An arginine on a strand of the bacterial protein DfrA stands out at this binding site, a charged side chain among largely hydrophobic neighbours. DfrA is the target, and the binder is an 80-residue miniprotein that lays two helices across the site.

Target sequence: MRRMARKAIHSDQAPKAIGPYSQAVQVDAGKMTFLSGQIPLDPATMEMVQGDVVAQAERVMENLKAVLAASGLDFSHVVRCTIFLTDLGDFARVNEVYGRYFTGAPPARATVQVSALPRGSKVEIDAIAVS

Starting binder sequence: SGGDDENLTPEEREEMKRAYRAIMERIRGRVQESMRTLERKVAQNPNASPEEQALYAQLYQENQQSLAVLDALDAAQAAQ

Backbone model:
């Protein structure tokens, strides 16, 4: 008997997919959960949160938290994140918000400067979790 | 419990493997491009403050560690 599964994961506490993808997909091989990149959309309104990059980073991390929780996981399961920034000058402020969500050693991280992010976002964060 | 997924057809399993590979390749490509961009910033910004130079070096090292994690995940998936 084999319990192989690809599971599409959904949480109403995170923005619904706005294209042909899932909020996350689990695969077997020590369960790997791929969290799609989150931008600072309010999941209730599907509008960009107002405020600076700190407010945006907070919304992004809350969206990731919701998708993790829908997967039965939390940030301790995250093994890596990619942080996308349109301005590397925002790194220190984003890093301060980001770090609050990890209570132990943080996961591996890549920070990528990009020309633009969807909806004029200043920050997007994706993650891979393992359980 | 929640592990009671529908049995996947062979086609569905192959789609899942393709999606995994596509996701991993996209992430790897973006990290590698970021590392090249950081190299250029270091080389082309003689006016960078010591703080900016330290930031670029930190981000470069973090990106290298992230690639290593992606490689380890790939190897674990392939070995299944």

All structures and effects on binding described here are computed, with none measured in an experiment. Each round mutates the working design, meaning the best binder so far. Mutated residues always belong to the binder, and the partners they touch belong to the target.

Q: On the binder's second helix, L59 rests against target L88, F91 and T111, while N63 touches A110 and hydrogen-bonds to the T111 backbone. What do L59D and N63L do?

A: The modelled interface deteriorates sharply, and the binder cannot be placed reliably. Putting a charge in a hydrophobic patch and removing a hydrogen bond are both plausible costs.

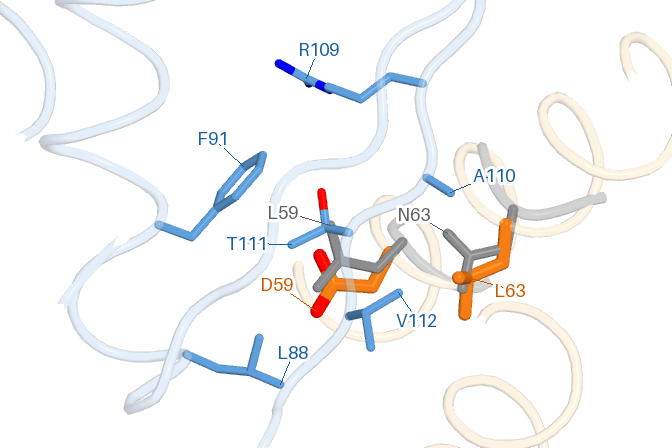
L59D and N63L near target L88, F91, A110 and T111, with old side chains in gray, new ones in orange and target residues in blue. Each close-up shows one of several predicted models, with close polar atoms joined by dashes; the description keeps to bonds found in a majority of the models.

Q: On the first helix, Y20 lies against target M32 and F34, and K41 touches L88 and hydrogen-bonds to Q113. How does Y20F with K41Q fare?

A: It scores far below the working design, with no dependable binding geometry. Phenylalanine drops a hydroxyl, and glutamine is shorter than lysine and uncharged. Either loss could matter.

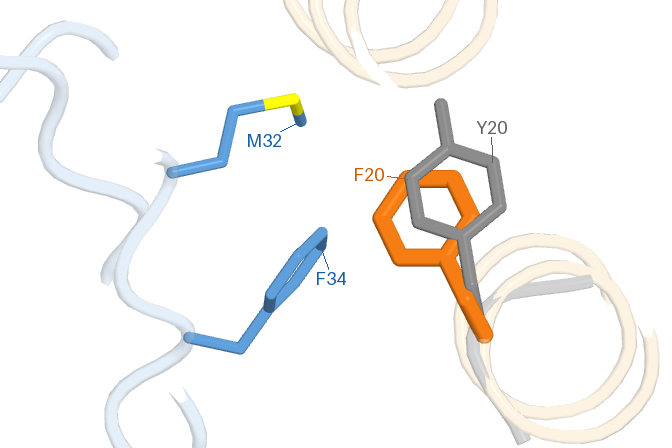
Y20F beside target M32 and F34.

Q: K41F replaces the lysine that meets target L88 and Q113, and Q65F replaces a second-helix glutamine that grazes A108. What follows?

A: Predicted affinity falls steeply, and the new contacts are uncertain. A phenyl ring cannot reproduce the hydrogen bond to Q113, although extra bulk at binder position 65 may also contribute.

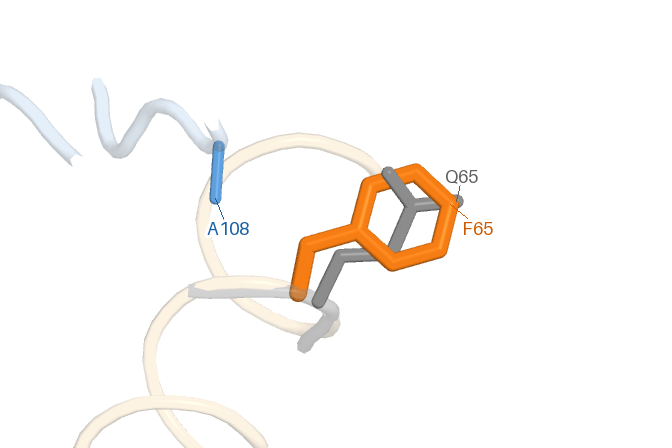
Q65F next to target A108.

Q: E62, on the second helix, forms a salt bridge with target R109, and its neighbour N63 contacts A110 and the T111 backbone. What comes of E62T with N63D?

A: The pair is predicted to destabilize the complex greatly, and no clear arrangement emerges. Threonine has no charge to offer R109, and aspartate lacks asparagine's hydrogen-bond donor, so two polar links may be lost together.

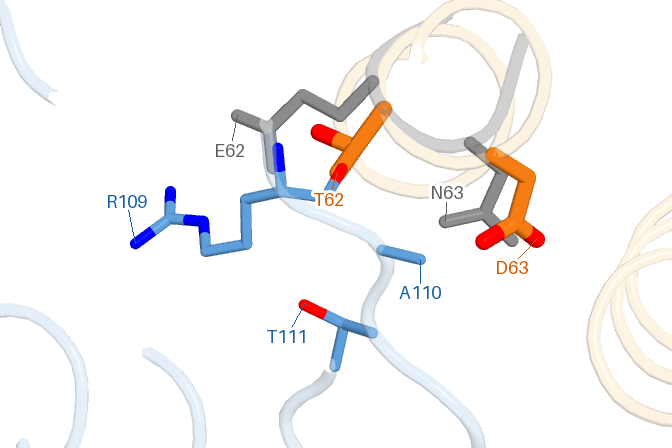
E62T and N63D alongside target R109, A110 and T111.

Q: S66, on the second helix, hydrogen-bonds to target R80, the strand arginine, and touches A110. What happens when S66D accompanies K41I, at the position facing L88 and Q113?

A: The variant scores far below the working design, and its placement is unreliable. Aspartate could in principle pair with R80, whereas isoleucine cannot hydrogen-bond to Q113, but this round alone cannot separate their effects.

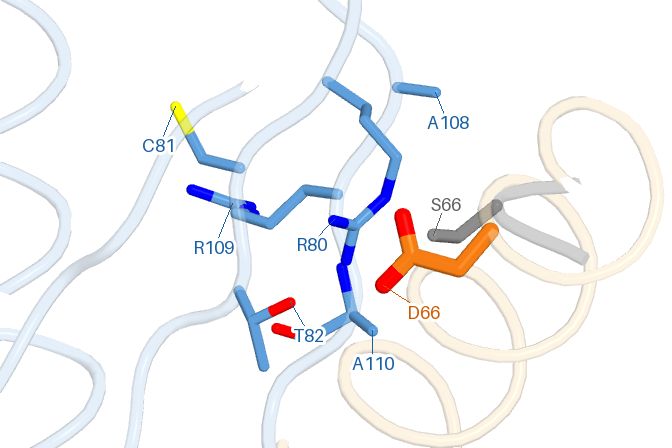
S66D among target R80, A108, R109 and A110.

Q: I23, on the first helix, leans on target F34, while the binder's terminal Q80 has no lasting partner. What is expected of I23R with Q80R?

A: They are expected to reduce affinity, and the model gives no trustworthy geometry. The likelier cause is I23R, which trades a hydrophobic partner of F34 for a long, charged one.

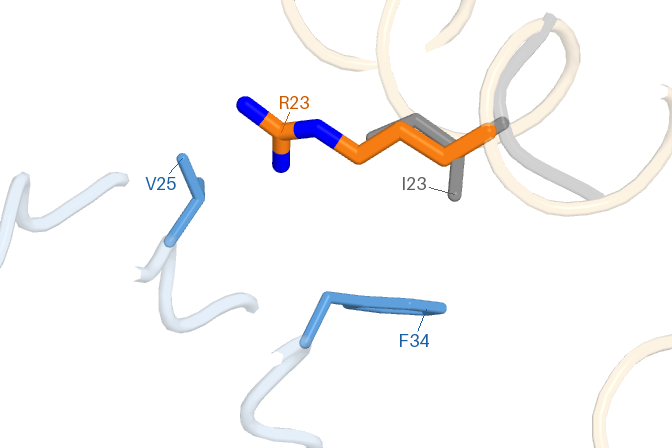
I23R near target V25 and F34.

Q: Q32, on the first helix, makes no consistent contact, and S66 meets target R80 and A110. How does Q32R with S66D compare?

A: Predicted affinity rises sharply, and this becomes the working design. D66 forms a salt bridge with R80 and also sits against A108, R109 and A110, while binder R32 finds no regular partner. Binder M24 loses its contact with F34, and N63 its hydrogen bond to T111. The new charge pair probably outweighs those losses, though an indirect contribution from Q32R cannot be excluded. In hindsight, K41I looks the likelier problem in the earlier round with S66D.

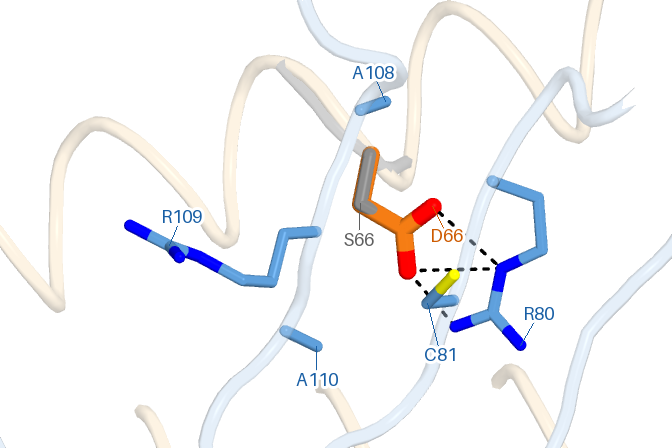
S66D with target R80, C81, A108, R109 and A110.

Q: I27, on the first helix, only brushes target R80, T82 and I128, and D66 now pairs with R80. What do I27M and D66T bring?

A: The modelled interface deteriorates badly, leaving the contacts unresolved. Neutral threonine cannot keep the salt bridge, a likely cause, while the effect of methionine remains unknown.

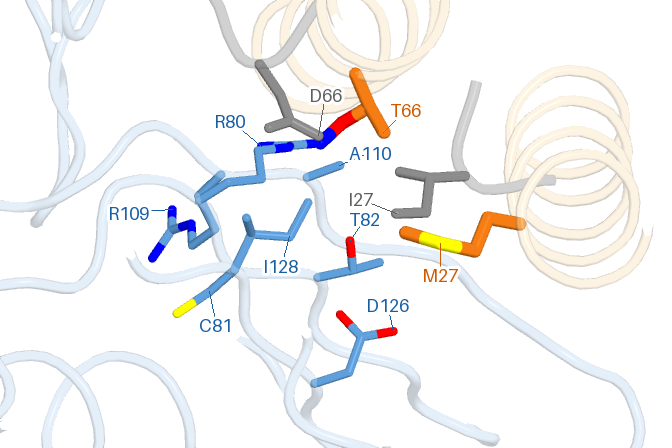
D66T and I27M around target R80, T82 and I128.

Q: I27R alters that same light contact, and L55M replaces a second-helix leucine lying on target F91. Where does this variant land?

A: It scores far below the working design and takes up no well-defined position. An arginine close to target R80 may be repelled, and flexible methionine may fit F91 less snugly than leucine.

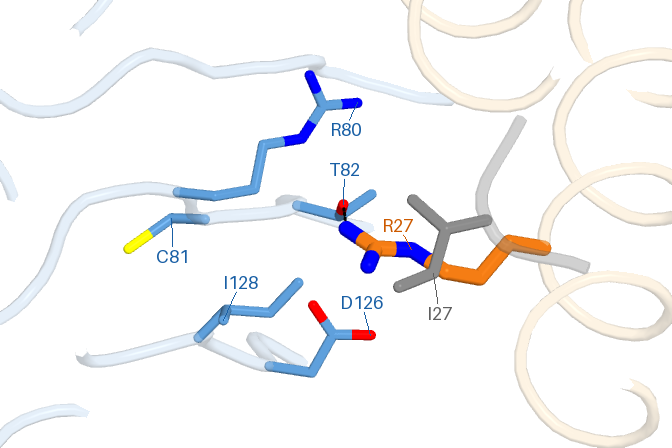
I27R near target R80, T82, D126 and I128.

Q: V31, on the first helix, touches target A110, as does D66 alongside its bridge to R80. What is the effect of V31I with D66Y?

A: Predicted affinity drops a long way, with no reliable structure to inspect. Both mutations add bulk around A110, and tyrosine removes the negative charge, so crowding and a lost salt bridge are both candidates.

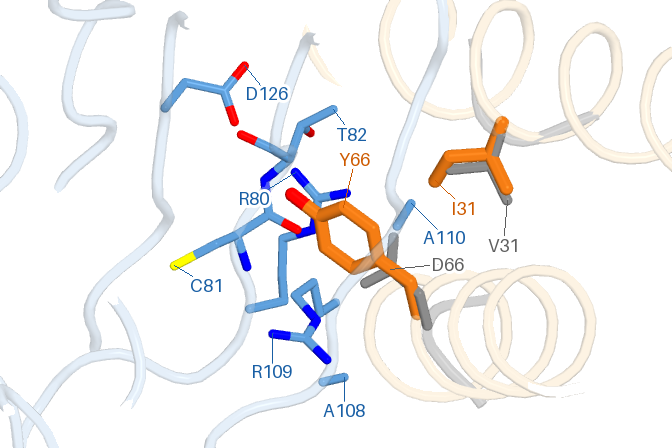
D66Y and V31I beside target R80, T82 and A110.

Q: E62 pairs with target R109, and V69, further along the second helix, lies against R80 and A108. What results from E62R and V69R?

A: They are predicted to destabilize the complex severely, and the binder's location becomes uncertain. Each puts a positive charge beside a target arginine, which makes repulsion a reasonable explanation.

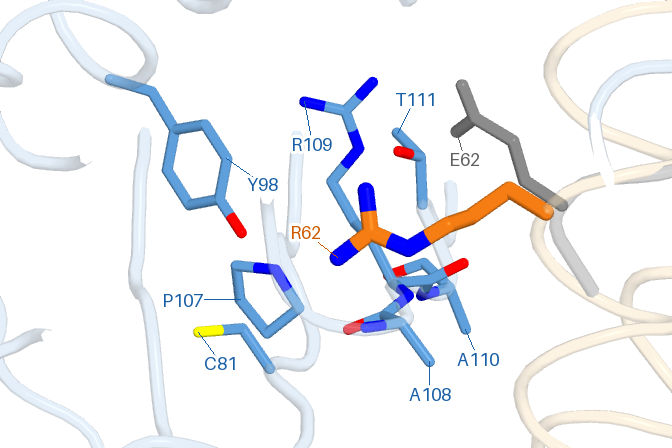
E62R near target A108, R109 and A110.

Q: N63 now touches only target A110, while D66 contacts R80 and the stretch from A108 to A110. How do N63L and D66Y perform together?

A: The modelled interface deteriorates greatly, and no convincing fit is found. Both mutations have appeared in other unfavorable pairs, but neither has been tried alone. Losing the charge opposite R80 again offers a likely reason.

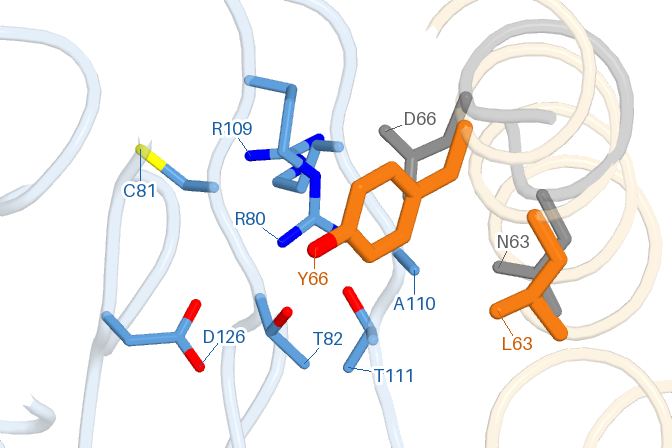
D66Y and N63L with target R80, A110 and T111.

Q: On the first helix, R30 lies against target F84, and E33 has no persistent contact. What changes with R30V and E33A?

A: The modelled interface improves, and both mutations join the working design. V30 keeps the contact with F84 and adds target V112, while A33 stays without a regular partner. A compact hydrophobic side chain probably suits this nonpolar patch better than arginine. Alanine may also favor the helix, so the credit belongs to the pair.

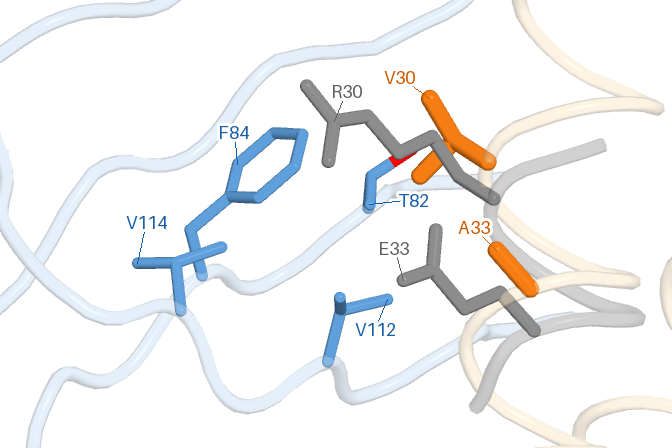
R30V and E33A shown with target F84 and V112.

Q: M24, on the first helix, is back against target F34 in the working design, and E62 still bridges to R109. What do M24Y and E62W do?

A: They are expected to reduce affinity substantially, and their contacts cannot be assigned. Tryptophan gives up the charge pair with R109, and either large ring may be hard to accommodate.

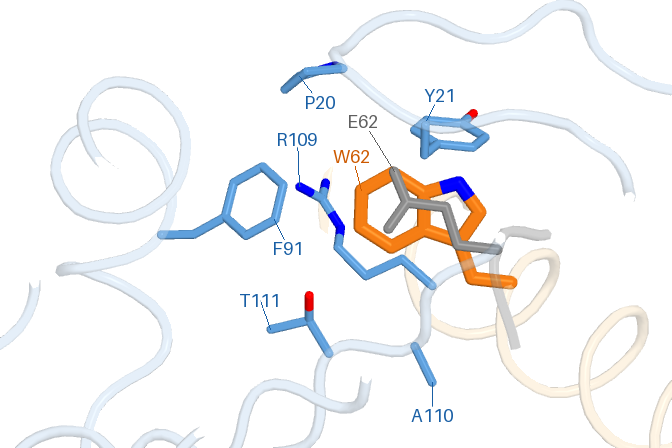
E62W among target P20, Y21 and R109.

Q: S34, on the first helix, hydrogen-bonds to the backbone of target T111 and touches V112, while D66 engages R80 and R109. How does S34I with D66Q turn out?

A: It scores far below the working design, without a settled binding mode. Isoleucine lacks serine's hydroxyl, and glutamine is polar but neutral, so both the hydrogen bond and the salt bridge are presumably lost.

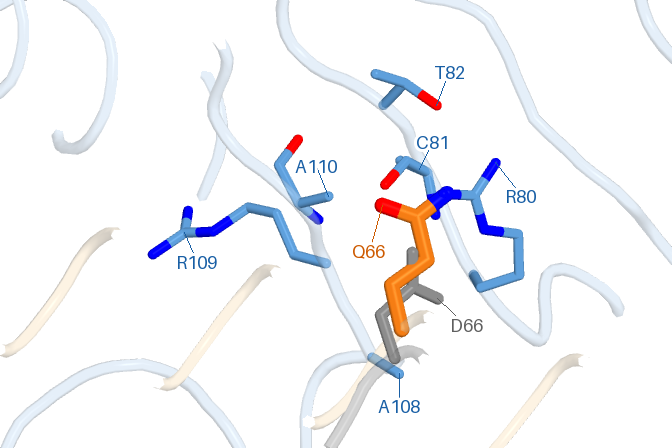
D66Q facing target R80 and R109.

Q: S34Q changes the serine at target T111 and V112, and L55G changes the leucine on F91. What is the prediction?

A: Predicted affinity falls heavily, and the geometry is left in doubt. Glutamine may be too long to copy serine's backbone hydrogen bond. Glycine removes the side chain that covers F91 and tends to loosen a helix.

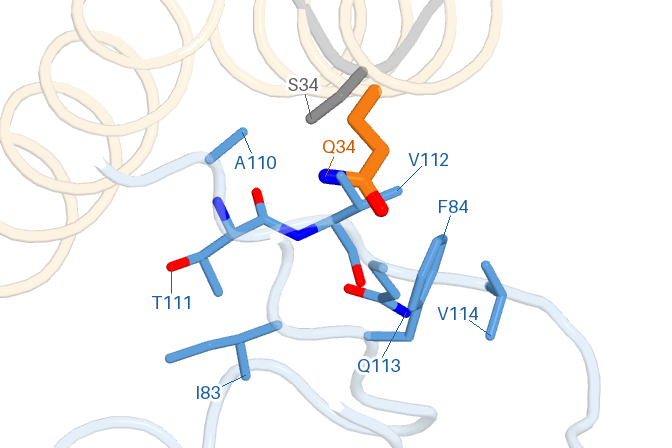
S34Q near target F84, T111 and V112.

Q: E62 is paired with target R109, and A76, near the end of the second helix, touches A29 in a target loop. What happens with E62M and A76Y?

A: The mutations are predicted to destabilize the complex strongly, and no credible placement remains. Like the other replacements for E62, methionine cannot form the salt bridge, though tyrosine may also crowd the loop.

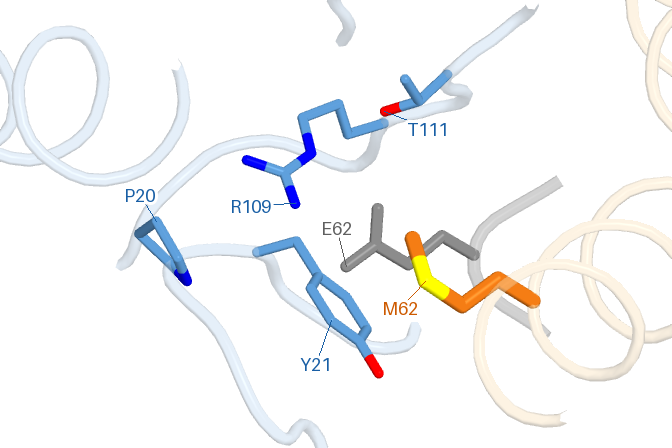
E62M beside target Y21, R109 and T111.

The best design overall carries Q32R, S66D, R30V and E33A. It scores far above the starting binder, and its interface is modelled with confidence.

Final binder sequence: SGGDDENLTPEEREEMKRAYRAIMERIRGVVRASMRTLERKVAQNPNASPEEQALYAQLYQENQQDLAVLDALDAAQAAQ

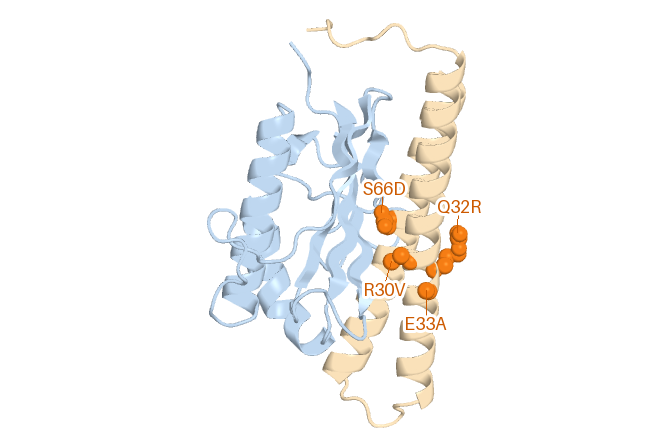
The final complex, with the target in pale blue, the binder in pale orange and the side chains changed by R30V, Q32R, E33A and S66D as orange spheres.

The predictions favor a binder that meets DfrA's arginines with acidic side chains, D66 opposite target R80 and E62 opposite R109. They also favor keeping a small hydroxyl at binder position 34 for the target's T111 backbone, and a lysine at position 41 for L88 and Q113.

Around these polar links, the favored surface is hydrophobic. On the first helix, binder Y20, I23 and M24 cover target F34, V30 fits against F84 and V112, and V31 meets A110. On the second, binder L55 and L59 cover target F91, V69 and L70 flank R80, and L73 sits among V27, M32, V79 and I128.

The predictions disfavor variants that remove either acid, bring positive charge close to the target's arginines, put a charge at hydrophobic binder positions 23 or 59, or replace binder S34 or K41. Every variant that adds a new aromatic ring also scores far below its working design. Because the mutations come in pairs, each of these preferences for a single position remains an inference.